The starting design is a 67-residue minibinder that lays its first helix and first strand against Excinuclease ABC subunit A from Erwiniaceae, possibly a single domain of that protein.

Target sequence: MKWILITLLLASGLTTVSAQPDQDIEKELSTATLFSMGFNGFIAKEMPQQLIYGKALKDNNSVKIFESVMESATATPEGKAWAACGLWQKKEIDKIKVRKEYNNLPVTLLTGDILRQESLEKVIENIRLHGCKLRRSE

Starting binder: SNYLTPKVKIILAQDAAKDKPGESKTVYVKDENGEIAAKIVVDKDGTVRVYEWRGDRFVLIEEEKLN

Every structure and outcome here comes from computation, with no affinity measured.

On the binder's helix, K7 forms a salt bridge with target E78, and Q14 hydrogen-bonds to target Q49, while V8, I11 and D15 rest against the target's L115, L34 and M47, respectively. On the strand, Y28 and K30 pair backbone to backbone with the target's D113 to L115 stretch. Each round mutates the baseline, the best binder so far.

Q: What does D15M, in the helix, do?

A: Predicted affinity is much higher, and this becomes the baseline. Aspartate touched target M47, whereas methionine also reaches I43 and L110. A flexible, uncharged side chain probably suits this greasy patch better than a carboxylate.

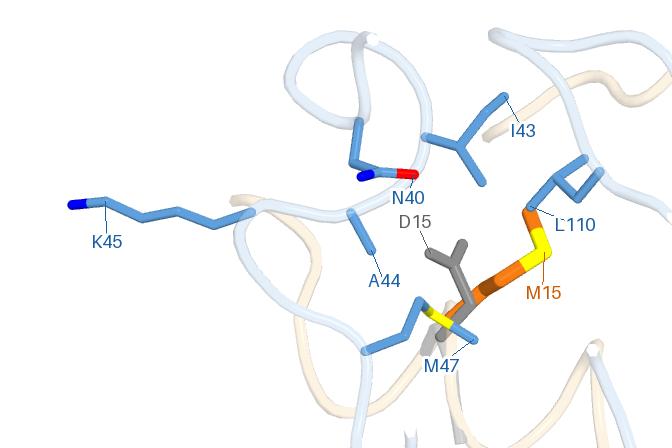
D15M near target I43, M47 and L110, with the old side chain gray, the new one orange and target residues blue. These views use one predicted model apiece and draw its polar contacts as dashes; the discussion ignores those that don't recur across predictions.

Q: How does V27Y, in the first strand, fare?

A: It is predicted to weaken binding, so valine stays. Tyrosine meets target D113 instead of L115, and binder V8 loses L115 too, suggesting that the ring disturbs the fit.

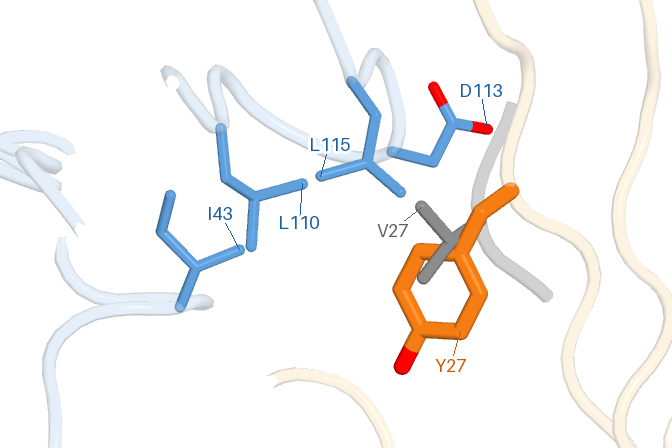
V27Y beside target L110, D113 and L115.

Q: What follows from K7T in the helix?

A: Predicted affinity is much lower, and lysine remains. Threonine hydrogen-bonds to target T33 but gives up the E78 salt bridge and T108 hydrogen bond, as might be expected of a short, neutral side chain.

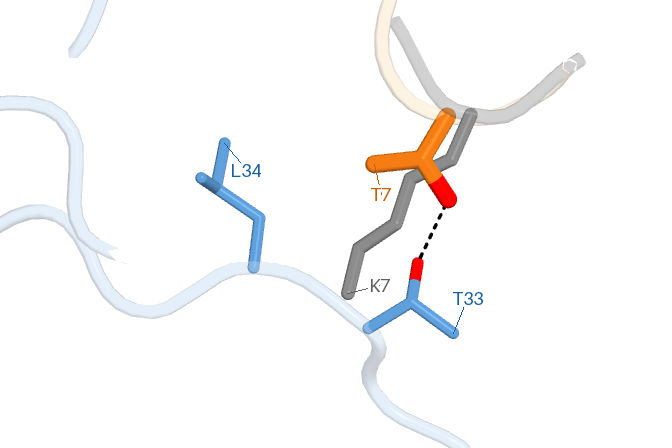
K7T near target T33 and L34, with the old binder laid onto the new pose.

Q: And Y28L, on the strand?

A: This mutation is predicted to weaken binding and is dropped. The backbone pairing survives, but leucine does not lean on target D113 as tyrosine did, so the side chain seems to contribute too.

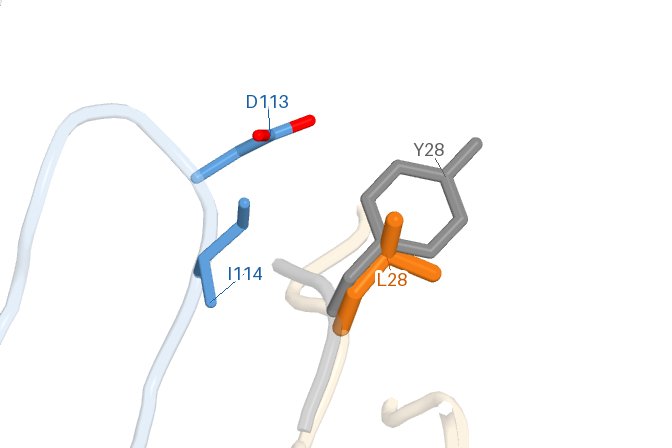
Y28L beside target D113 and I114.

Q: What if K7H, V8L, I11V and Y28F come together?

A: Predicted affinity is far lower, so the baseline stands. In the helix, L8 and V11 keep their hydrophobic partners, but H7 loses target E78 and T108. On the strand, F28 retains only the backbone pairing. The loss at position 7 is a plausible cause, though this round cannot isolate it.

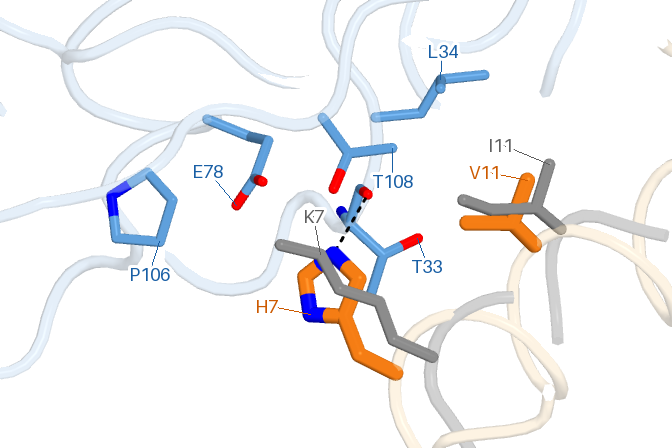
K7H and I11V among target T33, L34, E78 and T108.

Q: How does M15N, in the helix, compare?

A: It is predicted to weaken binding greatly, and methionine stays. Asparagine touches target F42 and M47 but loses I43 and L110, supporting the idea that this patch prefers a nonpolar partner.

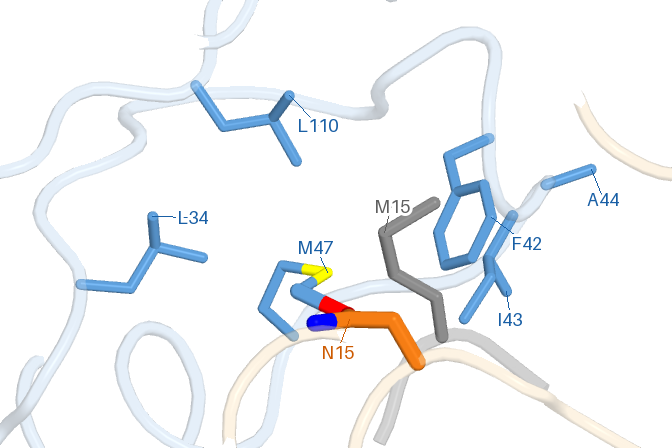
M15N near target F42, I43, M47 and L110.

Q: What happens next door with Q14F?

A: Predicted affinity is lower, so glutamine is kept. Phenylalanine lies against target M47 and P48 but cannot make the hydrogen bond to Q49. Binder M15 also loses target M47, perhaps displaced by the ring.

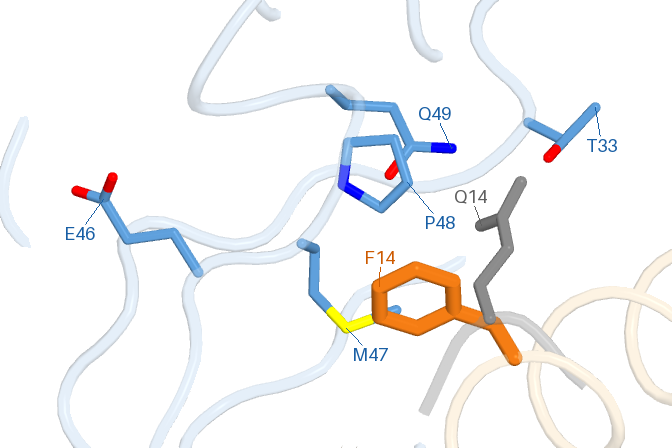
Q14F beside target M47, P48 and Q49.

Q: What does K30Y do on the strand?

A: It is predicted to weaken binding and is set aside. Like lysine, tyrosine touches target I114 and pairs with the L115 backbone, so the contacts leave this result unexplained.

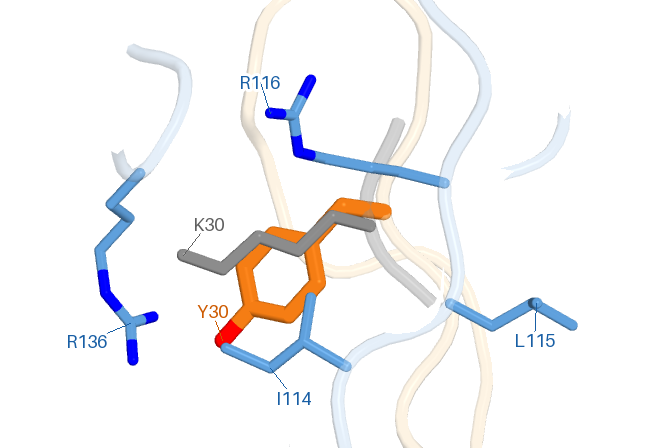
K30Y near target I114, L115 and R116.

Q: And K30Q at the same position?

A: Predicted affinity is higher, and Q30 joins the baseline. Glutamine keeps the old contacts and adds target R116. Removing a positive charge near that arginine may help, although tyrosine shows that neutrality alone is not enough.

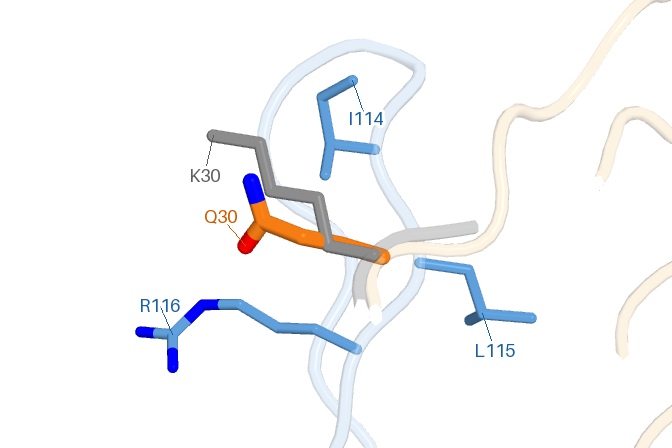
K30Q near target I114, L115 and R116.

Q: How does the helix take Q14R?

A: Predicted affinity is much lower, and the mutation is dropped. Arginine still touches target P48 but loses the Q49 hydrogen bond, while binder K7 slips off target T33. Phenylalanine lost the same bond, which suggests that it matters.

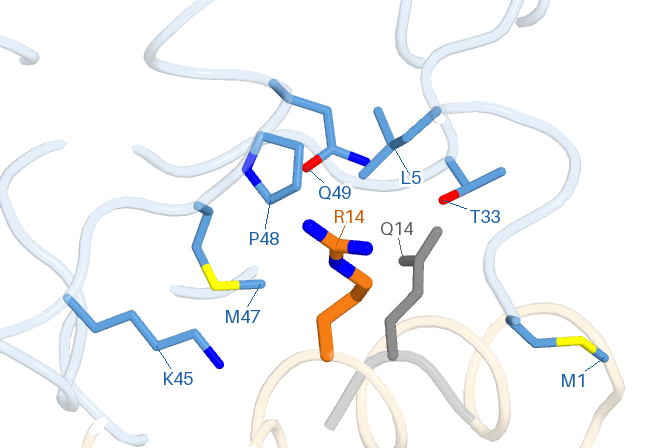
Q14R among target T33, M47, P48 and Q49.

Q: What comes of combining I11P, Q14S, M15F and V48L?

A: The set is predicted to weaken binding and is not kept. The pose shifts: P11 leaves target L34, which S14 and F15 now touch, and binder K7 loses target T33, E78 and T108. Proline may distort the helix, but its effect is not isolated. Position 48, in the third strand, makes no lasting contact either way.

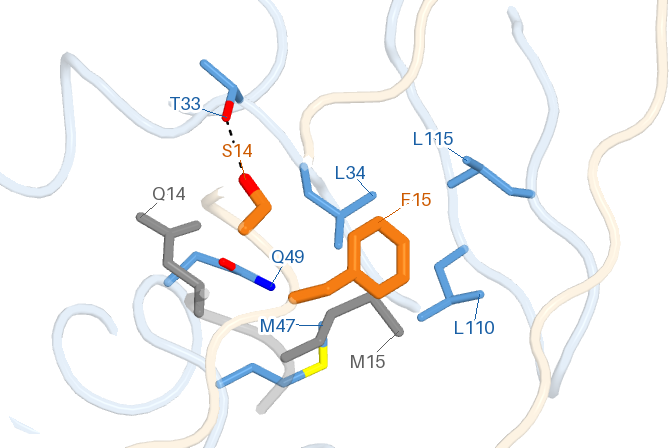
Q14S and M15F near target L34, M47 and Q49, with the old binder laid onto the new pose.

Q: What about K7M in the helix?

A: Predicted affinity is far lower, so lysine stays. Methionine keeps the contact with target T33 but makes neither polar link, to E78 or T108. Length alone apparently cannot replace the charged tip.

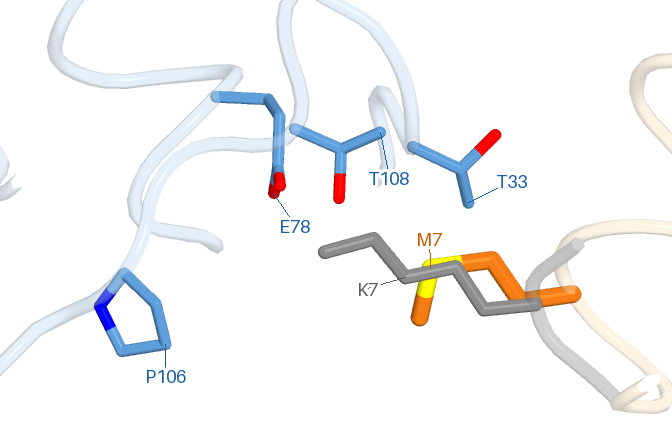
K7M near target T33, E78 and T108.

Q: How do K18M, D19L, K25R and E62K fare together?

A: They are predicted to strengthen binding, and all enter the baseline. In the helix, M18 lies against target K45 and M47, where lysine met E46 and M47. On the strand, previously unengaged position 25 gains a salt bridge to target D113 and a hydrogen bond to the G112 backbone. Binder L19, in a loop, and K62, in the fourth strand, make no lasting contact, and K7 loses its bond to target T108. No single mutation can take the credit.

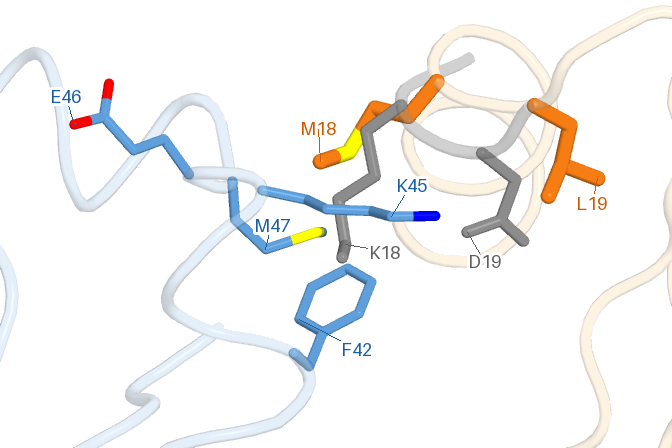
K18M and D19L near target K45, E46 and M47.

Q: What is the effect of V8A, I10T, R25W and T26Y?

A: Predicted affinity is lower, and the baseline holds. In the helix, A8 loses target L115 and T10 only grazes target T33. The strand's new rings reach target N40, F42 and I43 while the arginine's polar links disappear. Thinner helix packing may contribute.

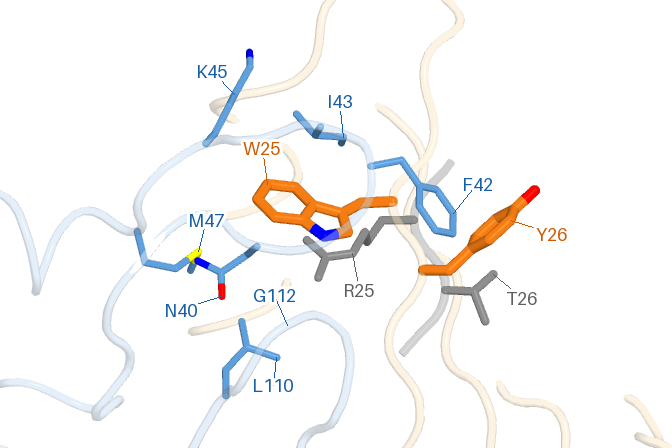
R25W and T26Y near target N40, F42 and I43.

Q: What does E23Q, in a loop, change?

A: Predicted affinity is about the same, so glutamate stays. It had no lasting contact, and glutamine merely brushes target I43, consistent with a peripheral position.

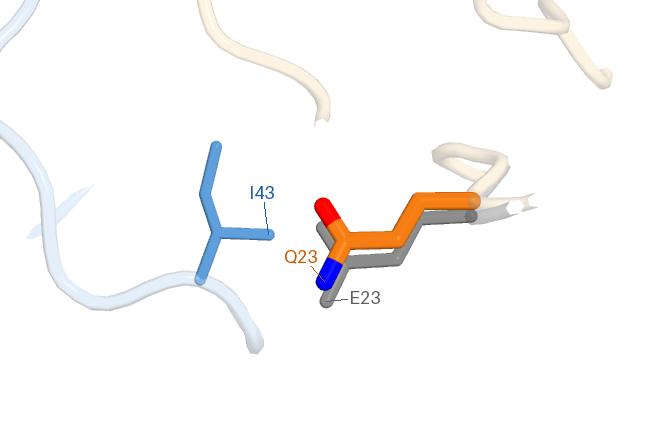
E23Q beside target I43.

Q: Where do V8W, I11M, T26Y and Q30Y lead?

A: Together they are predicted to weaken binding, and none is kept. In the helix, W8 adds target T108 and Q117, and M11 adds target L115. On the strand, position 26 still only skims target D113, while Y30 loses target R116. That loss may contribute, given how tyrosine fared there earlier.

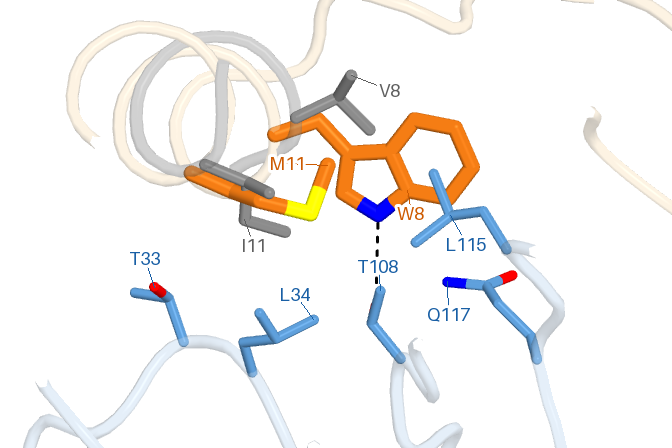
I11M and V8W among target L34, T108, L115 and Q117.

Q: How about K7R, I11G, Q14I and R25L?

A: Predicted affinity is much lower, leaving the baseline as it was. R7 preserves the salt bridge to target E78, but G11 loses target L34, I14 loses target Q49, and L25 trades polar links for target F42. Glycine may also loosen the helix, though the causes cannot be separated.

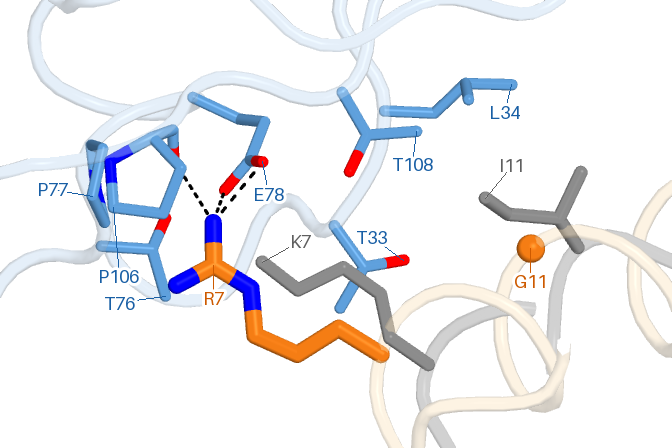
K7R and I11G near target T33, L34, E78 and P106.

Q: What does V27W do on the strand?

A: It is predicted to weaken binding, so valine remains. Tryptophan presses on target L110 and D113, which valine only grazed, but binder M15 loses target M47 and L110. As with tyrosine, bulk here seems to cost contacts elsewhere.

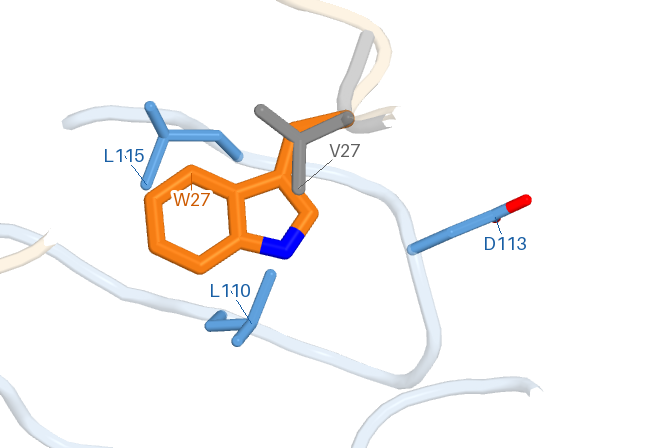
V27W beside target L110, D113 and L115.

Q: And R25A, on the same strand?

A: Predicted affinity is essentially unchanged, and arginine stays. Alanine gives up target G112 and D113 and touches F42, while binder I11 and M18 gain target T108 and I43, respectively. Either the arginine's links add little or the new packing compensates.

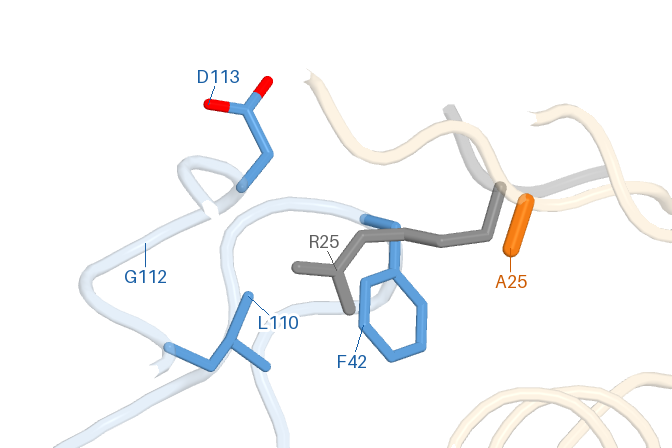
R25A near target F42, G112 and D113.

The best design in the series carries D15M, K18M, D19L, K25R, K30Q and E62K. Its interface is confidently modelled, and its predicted affinity is much higher than the starting binder's.

Final binder: SNYLTPKVKIILAQMAAMLKPGESRTVYVQDENGEIAAKIVVDKDGTVRVYEWRGDRFVLIKEEKLN

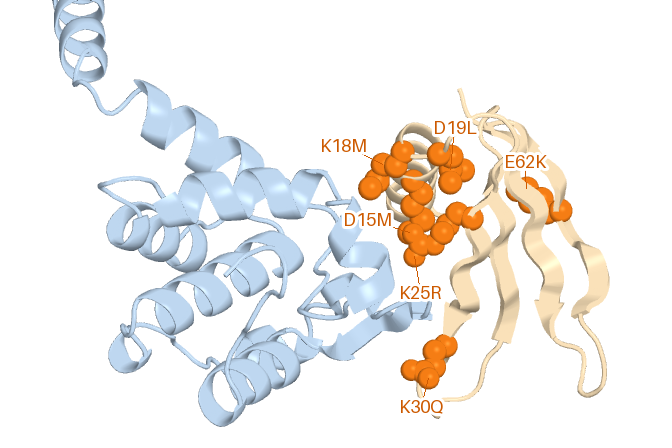
The final complex, with the target pale blue, the binder pale orange and side chains that differ from the start as orange spheres.

For this target, the predictions favor a binder helix with lysine at 7 facing target E78, glutamine at 14 facing target Q49, and methionine at 15 against target M47 and L110. Nonpolar V8 and I11 cover the target's L115 and L34, and M18 meets its K45 and M47, though none of these was varied alone. On the strand, they favor backbone pairing with target D113 and L115, a compact valine at 27, tyrosine at 28 and glutamine at 30, with some freedom at 25 and at loop position 23. They disfavor removing the charge at 7, losing the hydrogen bond at 14, short polar side chains at 15, and large rings at 27 or 30.